User: Histidine stands out at this site on a DinB family protein from Chitinophaga, where a cluster of histidine side chains faces a 68-residue minibinder.

The target sequence is: MTTTTLIAEIRTSTDELLDAISLFTHEQLNQVPFAGSWTPGQVAQHLLKSESGIPQLFEGNTAPANREPDALVPVIHSIFLDFTTKMQSPDFILPDEEPKNGEALRQQLKQNREHILQLISTRDLTRHLTDFAFPELGELTGFEWMKFMISHAKRHTHQMKNMLPHFNSVSK

The starting binder is: MRTLRESLRALLEFLERSGPFEAQDAVYTFGMILSRDPRVSESTKEKYKEIFRGSIEDIIAYLREELR

This is the structural model for those sequences.
């Protein structure tokens, strides 16, 4: 896997994420599709909060990984790309209840993704980013962080797309 | 308005009933939000950075004791 291939994957992931947000009207973006669900806007805000700290990790401390730089990618995929498990939203990380602006969310996510692309283009992605460690997995390489970001966004994009039929059906 | 202690209790209660994706997403997102919160002291941020390196089981055990 090369940095060029990774950049292309990130750009594809970004397009898919921004397109998913655009599937919803402003009203739908702020409407609960079924009992117990986040709104599509809340899902997008969750992604923004989750991704906004990533540039800081690339700008911070790093160390040699002393392992294959992609060793944890299969585990990351097994956790985040298993769409057979039910998704629940913890109340401690619920986005605020204020109406979400779809264009603002798209722009903020896009800007953060472009910042990340600039950072990775000049860095050794085989190194651990040592300022944050995942439970069970420990410190990830820059490469593994990008695979996590793509996988995390893909799972939530899948969640958003599953909401759309609930707005297109006759449900009062 | 939610205090850090209240948020940690909500995290604990969620982790006790969650599957592996939900647990990882919750701890990751909580840790990322906490690390950027200007209202939280640097010593508290460093403390939870170290705690959240552990397994989900160890995190649950720590939070149960901390929040007794």

How do they meet?

Advisor: The binder's second helix lies against target His46, His152 and His156, with target loops alongside. All structures and binding outcomes here come from computer prediction, not measurement.

User: What does R2W do? Binder Arg2, in the opening loop, rests against target Phe92.

Advisor: Predicted binding is essentially unchanged. The tryptophan touches target Asp91 instead, and the starting design remains the running best.

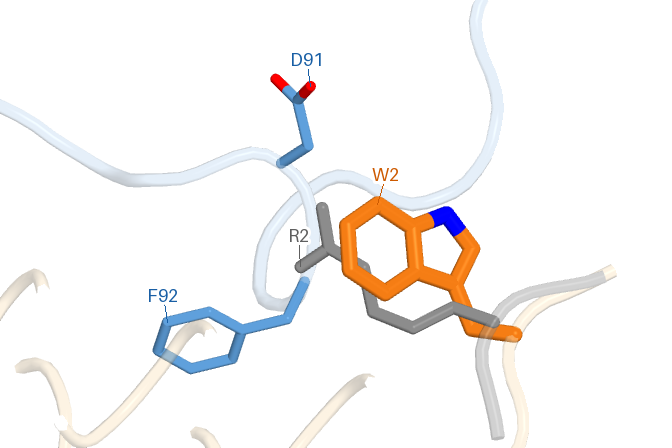
R2W near target Asp91 and Phe92, with the old side chain gray, the new one orange and target residues blue. These views use one predicted model apiece and draw its polar contacts as dashes; the description keeps to bonds found in a majority of the models.

User: And K49L with F52R, in helix 3? Binder Lys49 touches target Asp131, while binder Phe52 grazes the target's Ala133 to Pro135.

Advisor: The modelled interface holds level, so neither is kept. The leucine meets target Asp131, Phe132 and Ala133, and the arginine also reaches Phe132, without evident benefit.

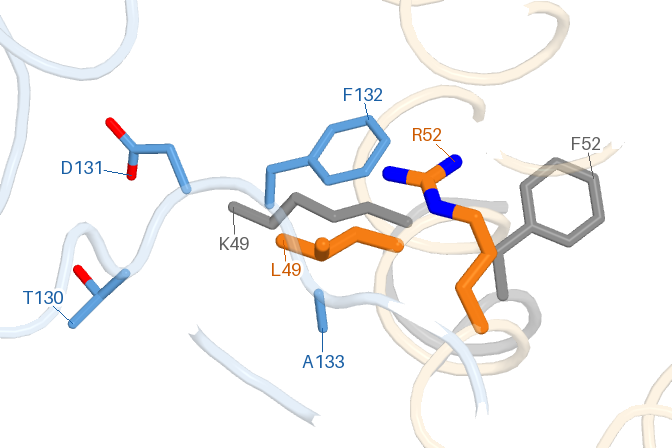
K49L and F52R beside target Asp131, Phe132 and Ala133.

User: In helix 1, binder Phe14 leans on target Pro90. What about F14L?

Advisor: No real change in binding is predicted, and the mutation is dropped. Leucine contacts target Pro90 and Phe92, so a smaller hydrophobic group seems sufficient.

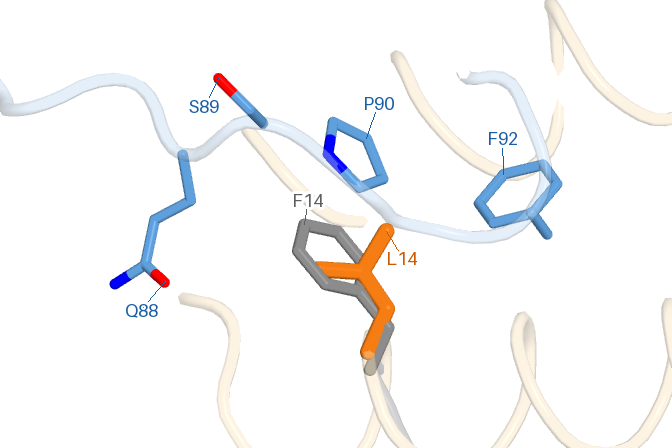
F14L beside target Pro90 and Phe92.

User: How about A26M with R53F? Binder Ala26, in helix 2, touches target Phe92. Binder Arg53, in helix 3, touches target Ala133 and forms a salt bridge with target Glu139.

Advisor: Expected binding stays similar, so neither carries forward. Methionine adds target Trp38, His46 and Pro90, while phenylalanine loses the salt bridge. Gains and losses may cancel.

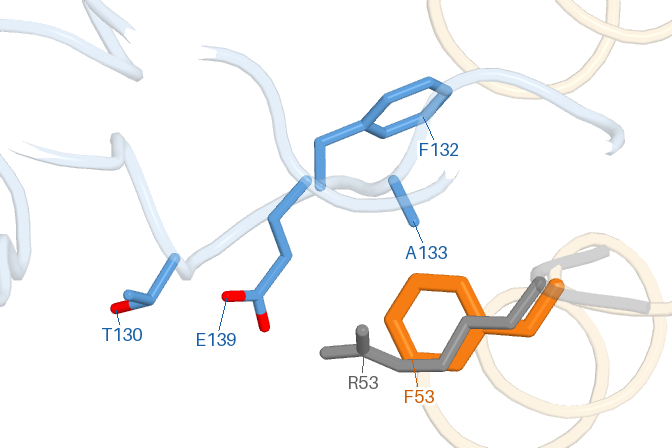
R53F near target Ala133 and Glu139.

User: What if F14Q accompanies F21Y? Binder Phe14 meets target Pro90, and binder Phe21, in helix 2, nestles among target Ile79, Phe80, Met87 and Arg155.

Advisor: This design is predicted to bind much like the start, which stays. Glutamine retains the proline contact, and tyrosine lies against target Ile79 and Thr85. Both positions apparently tolerate some polarity.

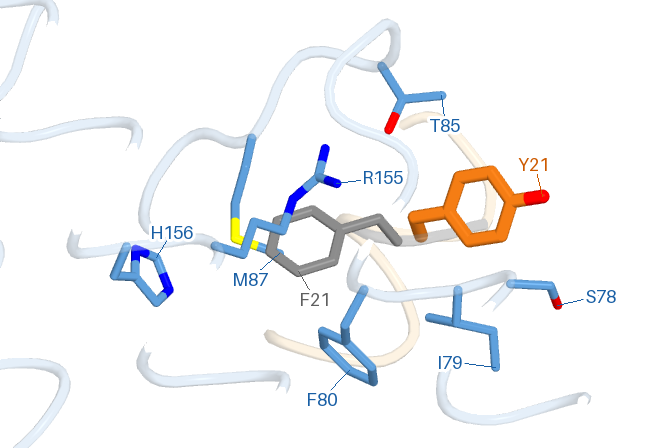
F21Y among target Ile79, Phe80, Thr85 and Met87.

User: And F14V with I56D? Besides changing the partner of target Pro90, this replaces binder Ile56 in helix 4, which touches target Glu136 and hydrogen-bonds to it through the backbone.

Advisor: The modelled interface is about as good as before, and neither mutation stays. Valine still reaches the proline. Aspartate puts negative charge near the glutamate but keeps the backbone bond, perhaps explaining the tolerance.

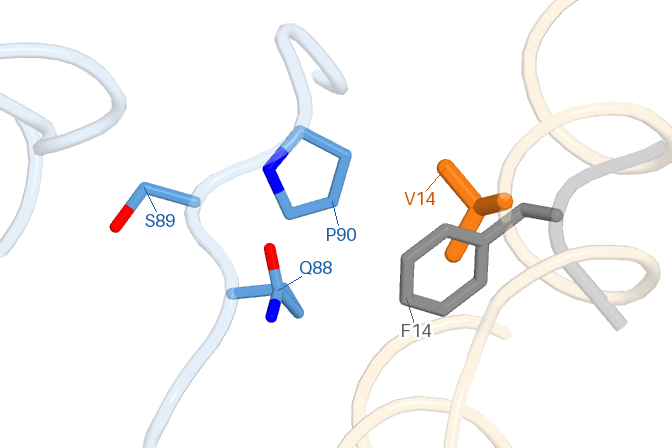
F14V beside target Gln88, Ser89 and Pro90.

User: Binder Asp25, in helix 2, hydrogen-bonds to target His46, His152 and His156. What follows from D25K?

Advisor: It is predicted to diminish binding, so aspartate stays. Lysine lies against target Phe80 and loses the histidine bonds, probably because its charged amine cannot accept hydrogen bonds as a carboxylate does.

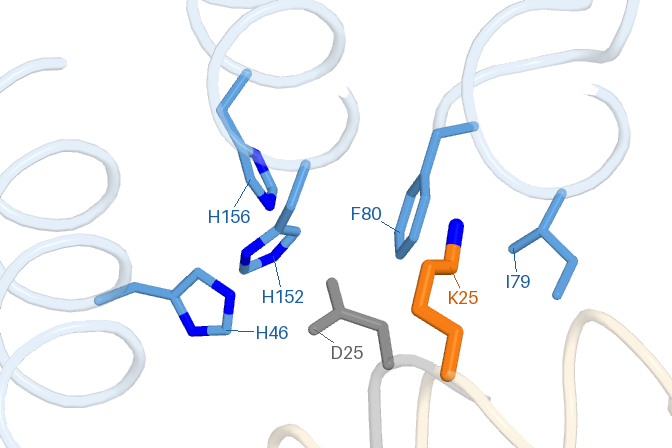
D25K with target His46, Phe80, His152 and His156.

User: What about E22D with I33S, both in helix 2? Binder Glu22 only brushes target Lys86, Met87 and Gln88, and binder Ile33 contacts target Lys49.

Advisor: The modelled interface improves, making this the running best. Aspartate settles against target Met87 and Gln88, hydrogen-bonding to the latter's backbone, while serine has no consistent partner. The shorter acid may suit that loop, though either mutation could be responsible.

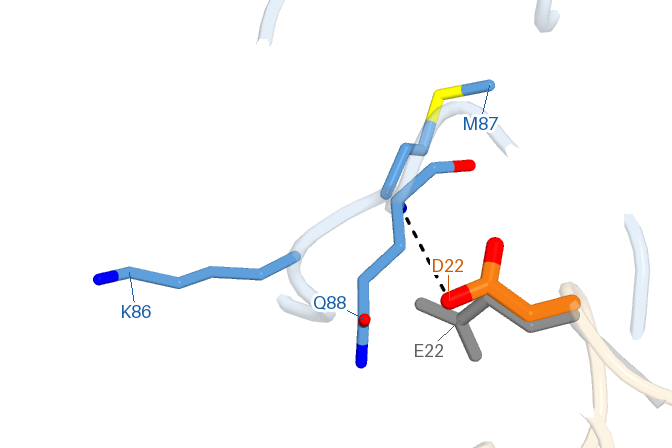
E22D beside target Lys86, Met87 and Gln88.

User: How does F21Y with Y28R fare? Binder Phe21 now touches target Phe80, Met87, Arg155 and His156. Binder Tyr28, in helix 2, bonds to the backbone of target Ser50 amid target Phe132, Phe134, Trp145 and Phe148.

Advisor: The pair is predicted to diminish binding and is discarded. The new tyrosine hydrogen-bonds to target His156. Arginine bonds to target Ser50 and His152 but loses the backbone bond and the tryptophan contact. Placing a charge in this aromatic pocket may be costly, but the two effects cannot be separated.

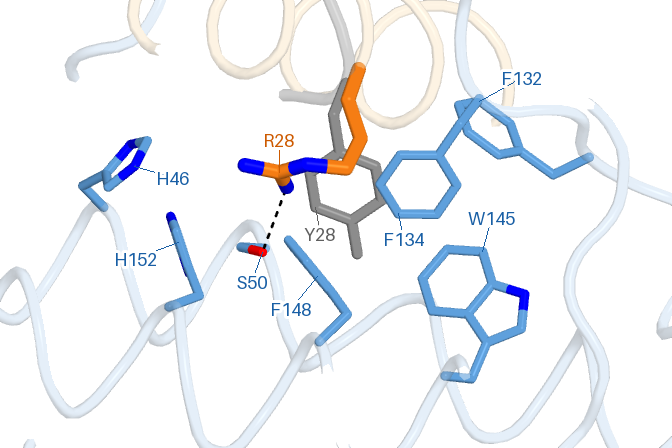
Y28R among target Ser50, Phe134, Trp145 and His152.

User: And Q24L? Binder Gln24, in helix 2, touches target Ile79 and Pro135 and bonds to that proline's backbone.

Advisor: Leucine is predicted to boost binding and joins the running best. It gives up the hydrogen bond but contacts target Ile79, Pro135 and Glu136, and binder Gly54 regains a backbone bond to that glutamate. A nonpolar side chain plausibly fits better between isoleucine and proline.

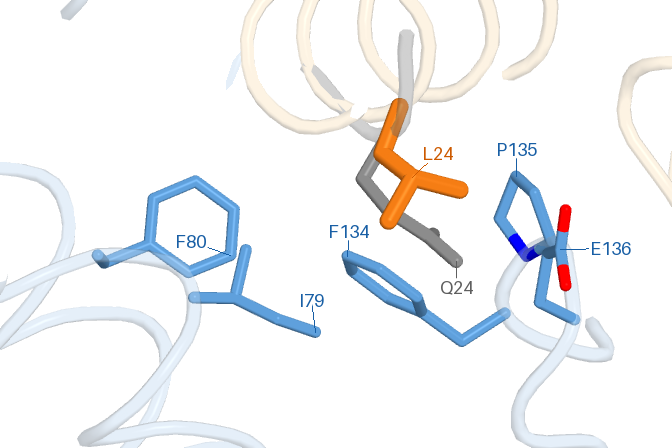
Q24L with target Ile79, Pro135 and Glu136.

User: What happens with D25M, replacing the aspartate that bonds to the target histidines?

Advisor: The modelled interface deteriorates sharply, and the mutation is rejected. Methionine presses against target Phe80, Phe148 and His152, but hydrophobic contact apparently cannot replace the hydrogen bonds.

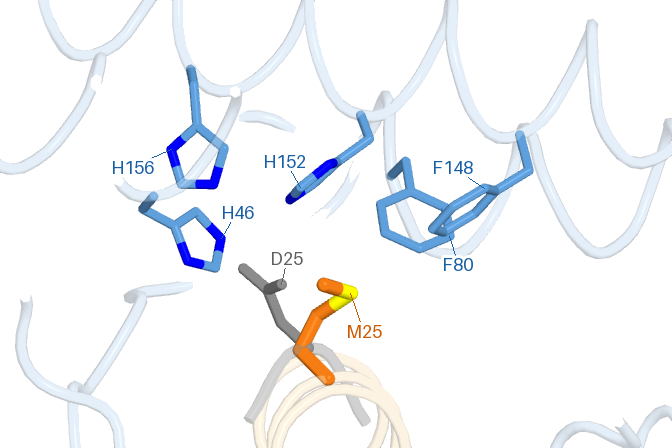
D25M among target His46, Phe80, Phe148, His152 and His156.

User: Binder Thr29, in helix 2, sits against target His46. What does T29E do?

Advisor: It is predicted to diminish binding, so threonine remains. Glutamate keeps that contact and even adds a hydrogen bond to the histidine, so the contacts do not explain the decline.

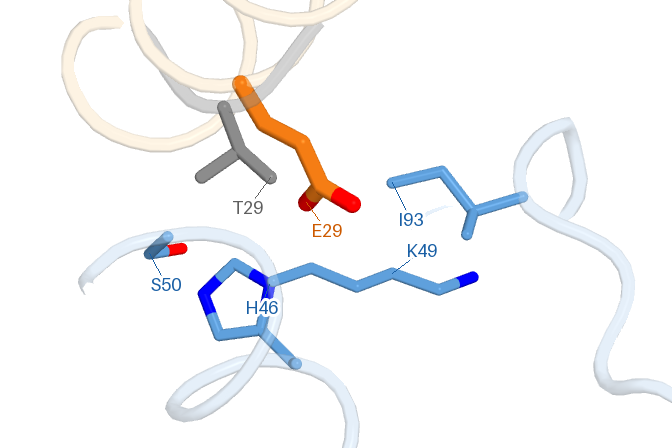
T29E near target His46, Lys49 and Ser50.

User: Suppose D25M comes with R36Q? Binder Asp25 holds the target histidines, and binder Arg36, in helix 2, lies along target Ser52, Gly53 and Gln56.

Advisor: Predicted binding falls steeply, and neither is kept. Methionine again trades the histidine bonds for packing, while glutamine bonds to target Ser52. Given its effect alone, D25M is the likely cause.

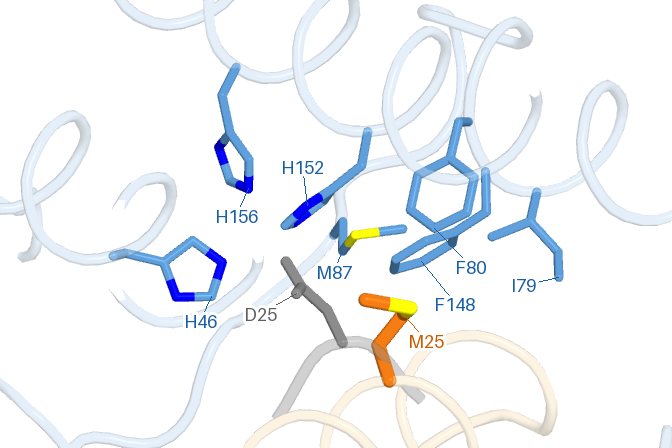
D25M with target His46, Phe80, His152 and His156.

User: What about P20K with Y28Q? Binder Pro20, in helix 2, has no lasting target contact, and binder Tyr28 fills the aromatic pocket, bonded to the backbone of target Ser50.

Advisor: Together they are predicted to boost binding, and both enter the running best. Lysine forms a salt bridge with target Glu136. Glutamine bonds to the backbone and side chain of target Ser50 while touching target Phe134, Pro135 and Phe148. Either could account for the gain.

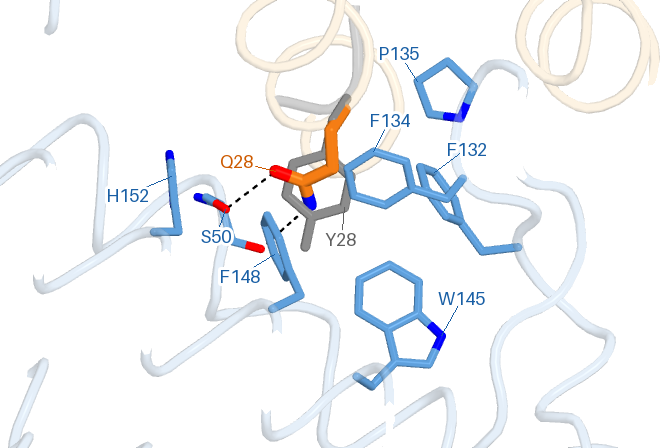
Y28Q among target Ser50, Phe134, Pro135 and Phe148.

User: And R36Q alone? Binder Arg36 now touches target Ser52 and Gly53 and hydrogen-bonds to target Gln56.

Advisor: The modelled interface improves, so the mutation carries forward. Glutamine makes the same contacts, leaving the reason unclear. Its earlier pairing with D25M may have masked a benefit.

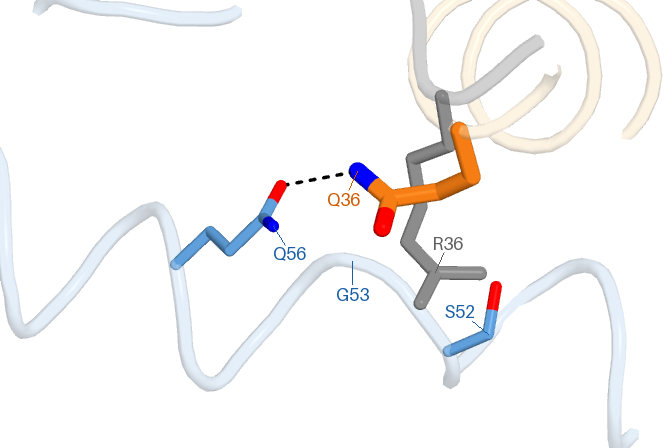
R36Q beside target Ser52, Gly53 and Gln56.

User: What comes of Q28T with F52E? Binder Gln28 bonds to target Ser50, and binder Phe52 just skims target Pro135.

Advisor: This design is predicted to diminish binding greatly and is set aside. Threonine touches target Phe132 and Phe134 but loses the serine bonds, probably being too short. Glutamate only grazes the target's Phe132 to Pro135, though it may share the blame.

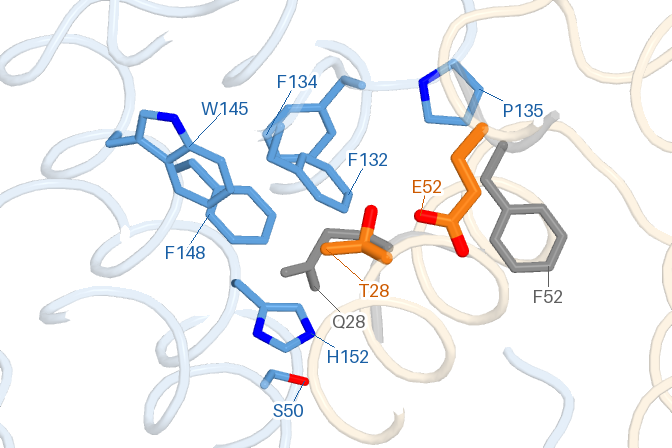
Q28T and F52E with target Ser50, Phe132, Phe134 and Pro135.

User: How about Q28Y, restoring tyrosine in place of the glutamine bonded to target Ser50?

Advisor: The modelled interface deteriorates, so glutamine stays. Tyrosine regains target Phe132 and Trp145 and keeps the bond to the serine's backbone, but not to its side chain. This single mutation suggests that engaging both parts of the serine matters more than extra aromatic packing.

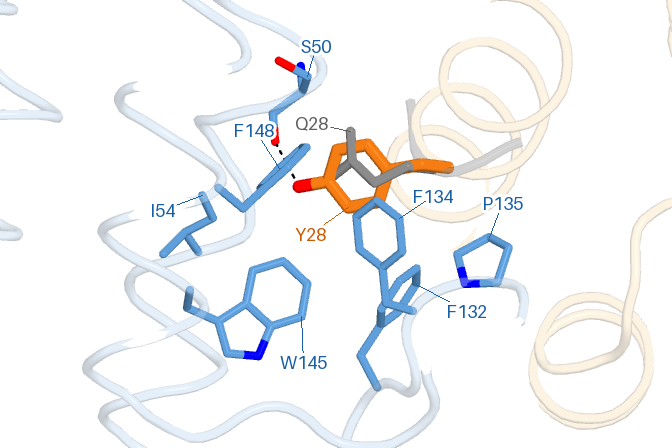
Q28Y among target Ser50, Phe132, Trp145 and Phe148.

User: Binder Thr29 now touches target His46, Lys49 and Ser50. What does T29I do?

Advisor: A large loss of binding is predicted, and threonine is retained. Isoleucine keeps those neighbours and adds target Ile93, but binder Gln28 loses packing against target Ser50 and Pro135, and binder Asp22 loses its bond to target Gln88. The extra bulk may shift the helix.

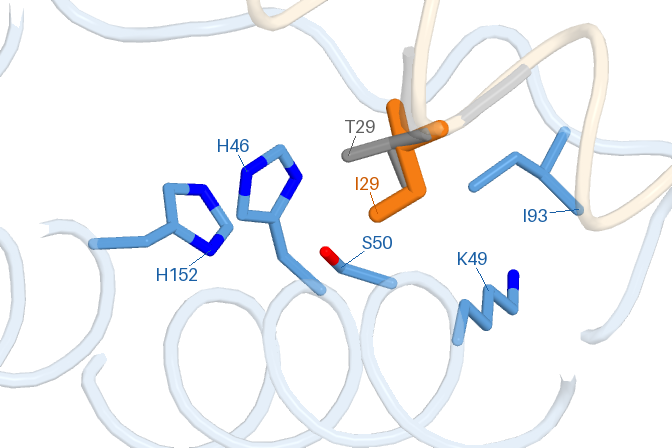
T29I near target His46, Lys49, Ser50 and Ile93.

User: Which design is best overall?

Advisor: The one carrying P20K, E22D, Q24L, Y28Q, I33S and R36Q, all in helix 2. It is predicted to bind far better than the start, with a confidently modelled interface.

Its sequence is: MRTLRESLRALLEFLERSGKFDALDAVQTFGMSLSQDPRVSESTKEKYKEIFRGSIEDIIAYLREELR

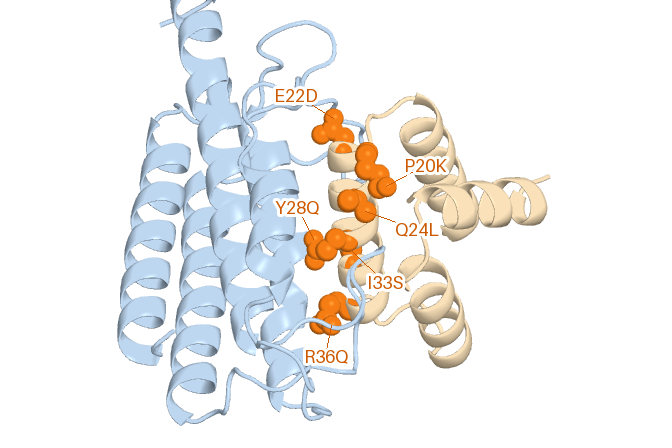
The final complex, with the target pale blue, the binder pale orange and side chains that differ from the start as orange spheres.

User: What does this target want from a binder?

Advisor: The predictions favor a helix with aspartate at binder position 25, bonded to the target histidines, and glutamine at 28, reaching target Ser50 within the aromatic pocket. They also favor a compact threonine at 29, a hydrophobic leucine at 24 between target Ile79 and Pro135, and a neutral glutamine at 36 beside target Gln56. Binder Lys20, Asp22 and Ser33 arrive only in paired mutations, so their individual value is uncertain.

Binder positions 2, 14, 49, 53 and 56 tolerate the substitutions tried, without predicted gain. The changes to avoid are lysine or methionine at 25, the larger glutamate or isoleucine at 29, and tyrosine at 28, probably along with arginine or threonine there. At the centre of this site, preserving well-placed hydrogen bonds appears to count for more than adding hydrophobic contact.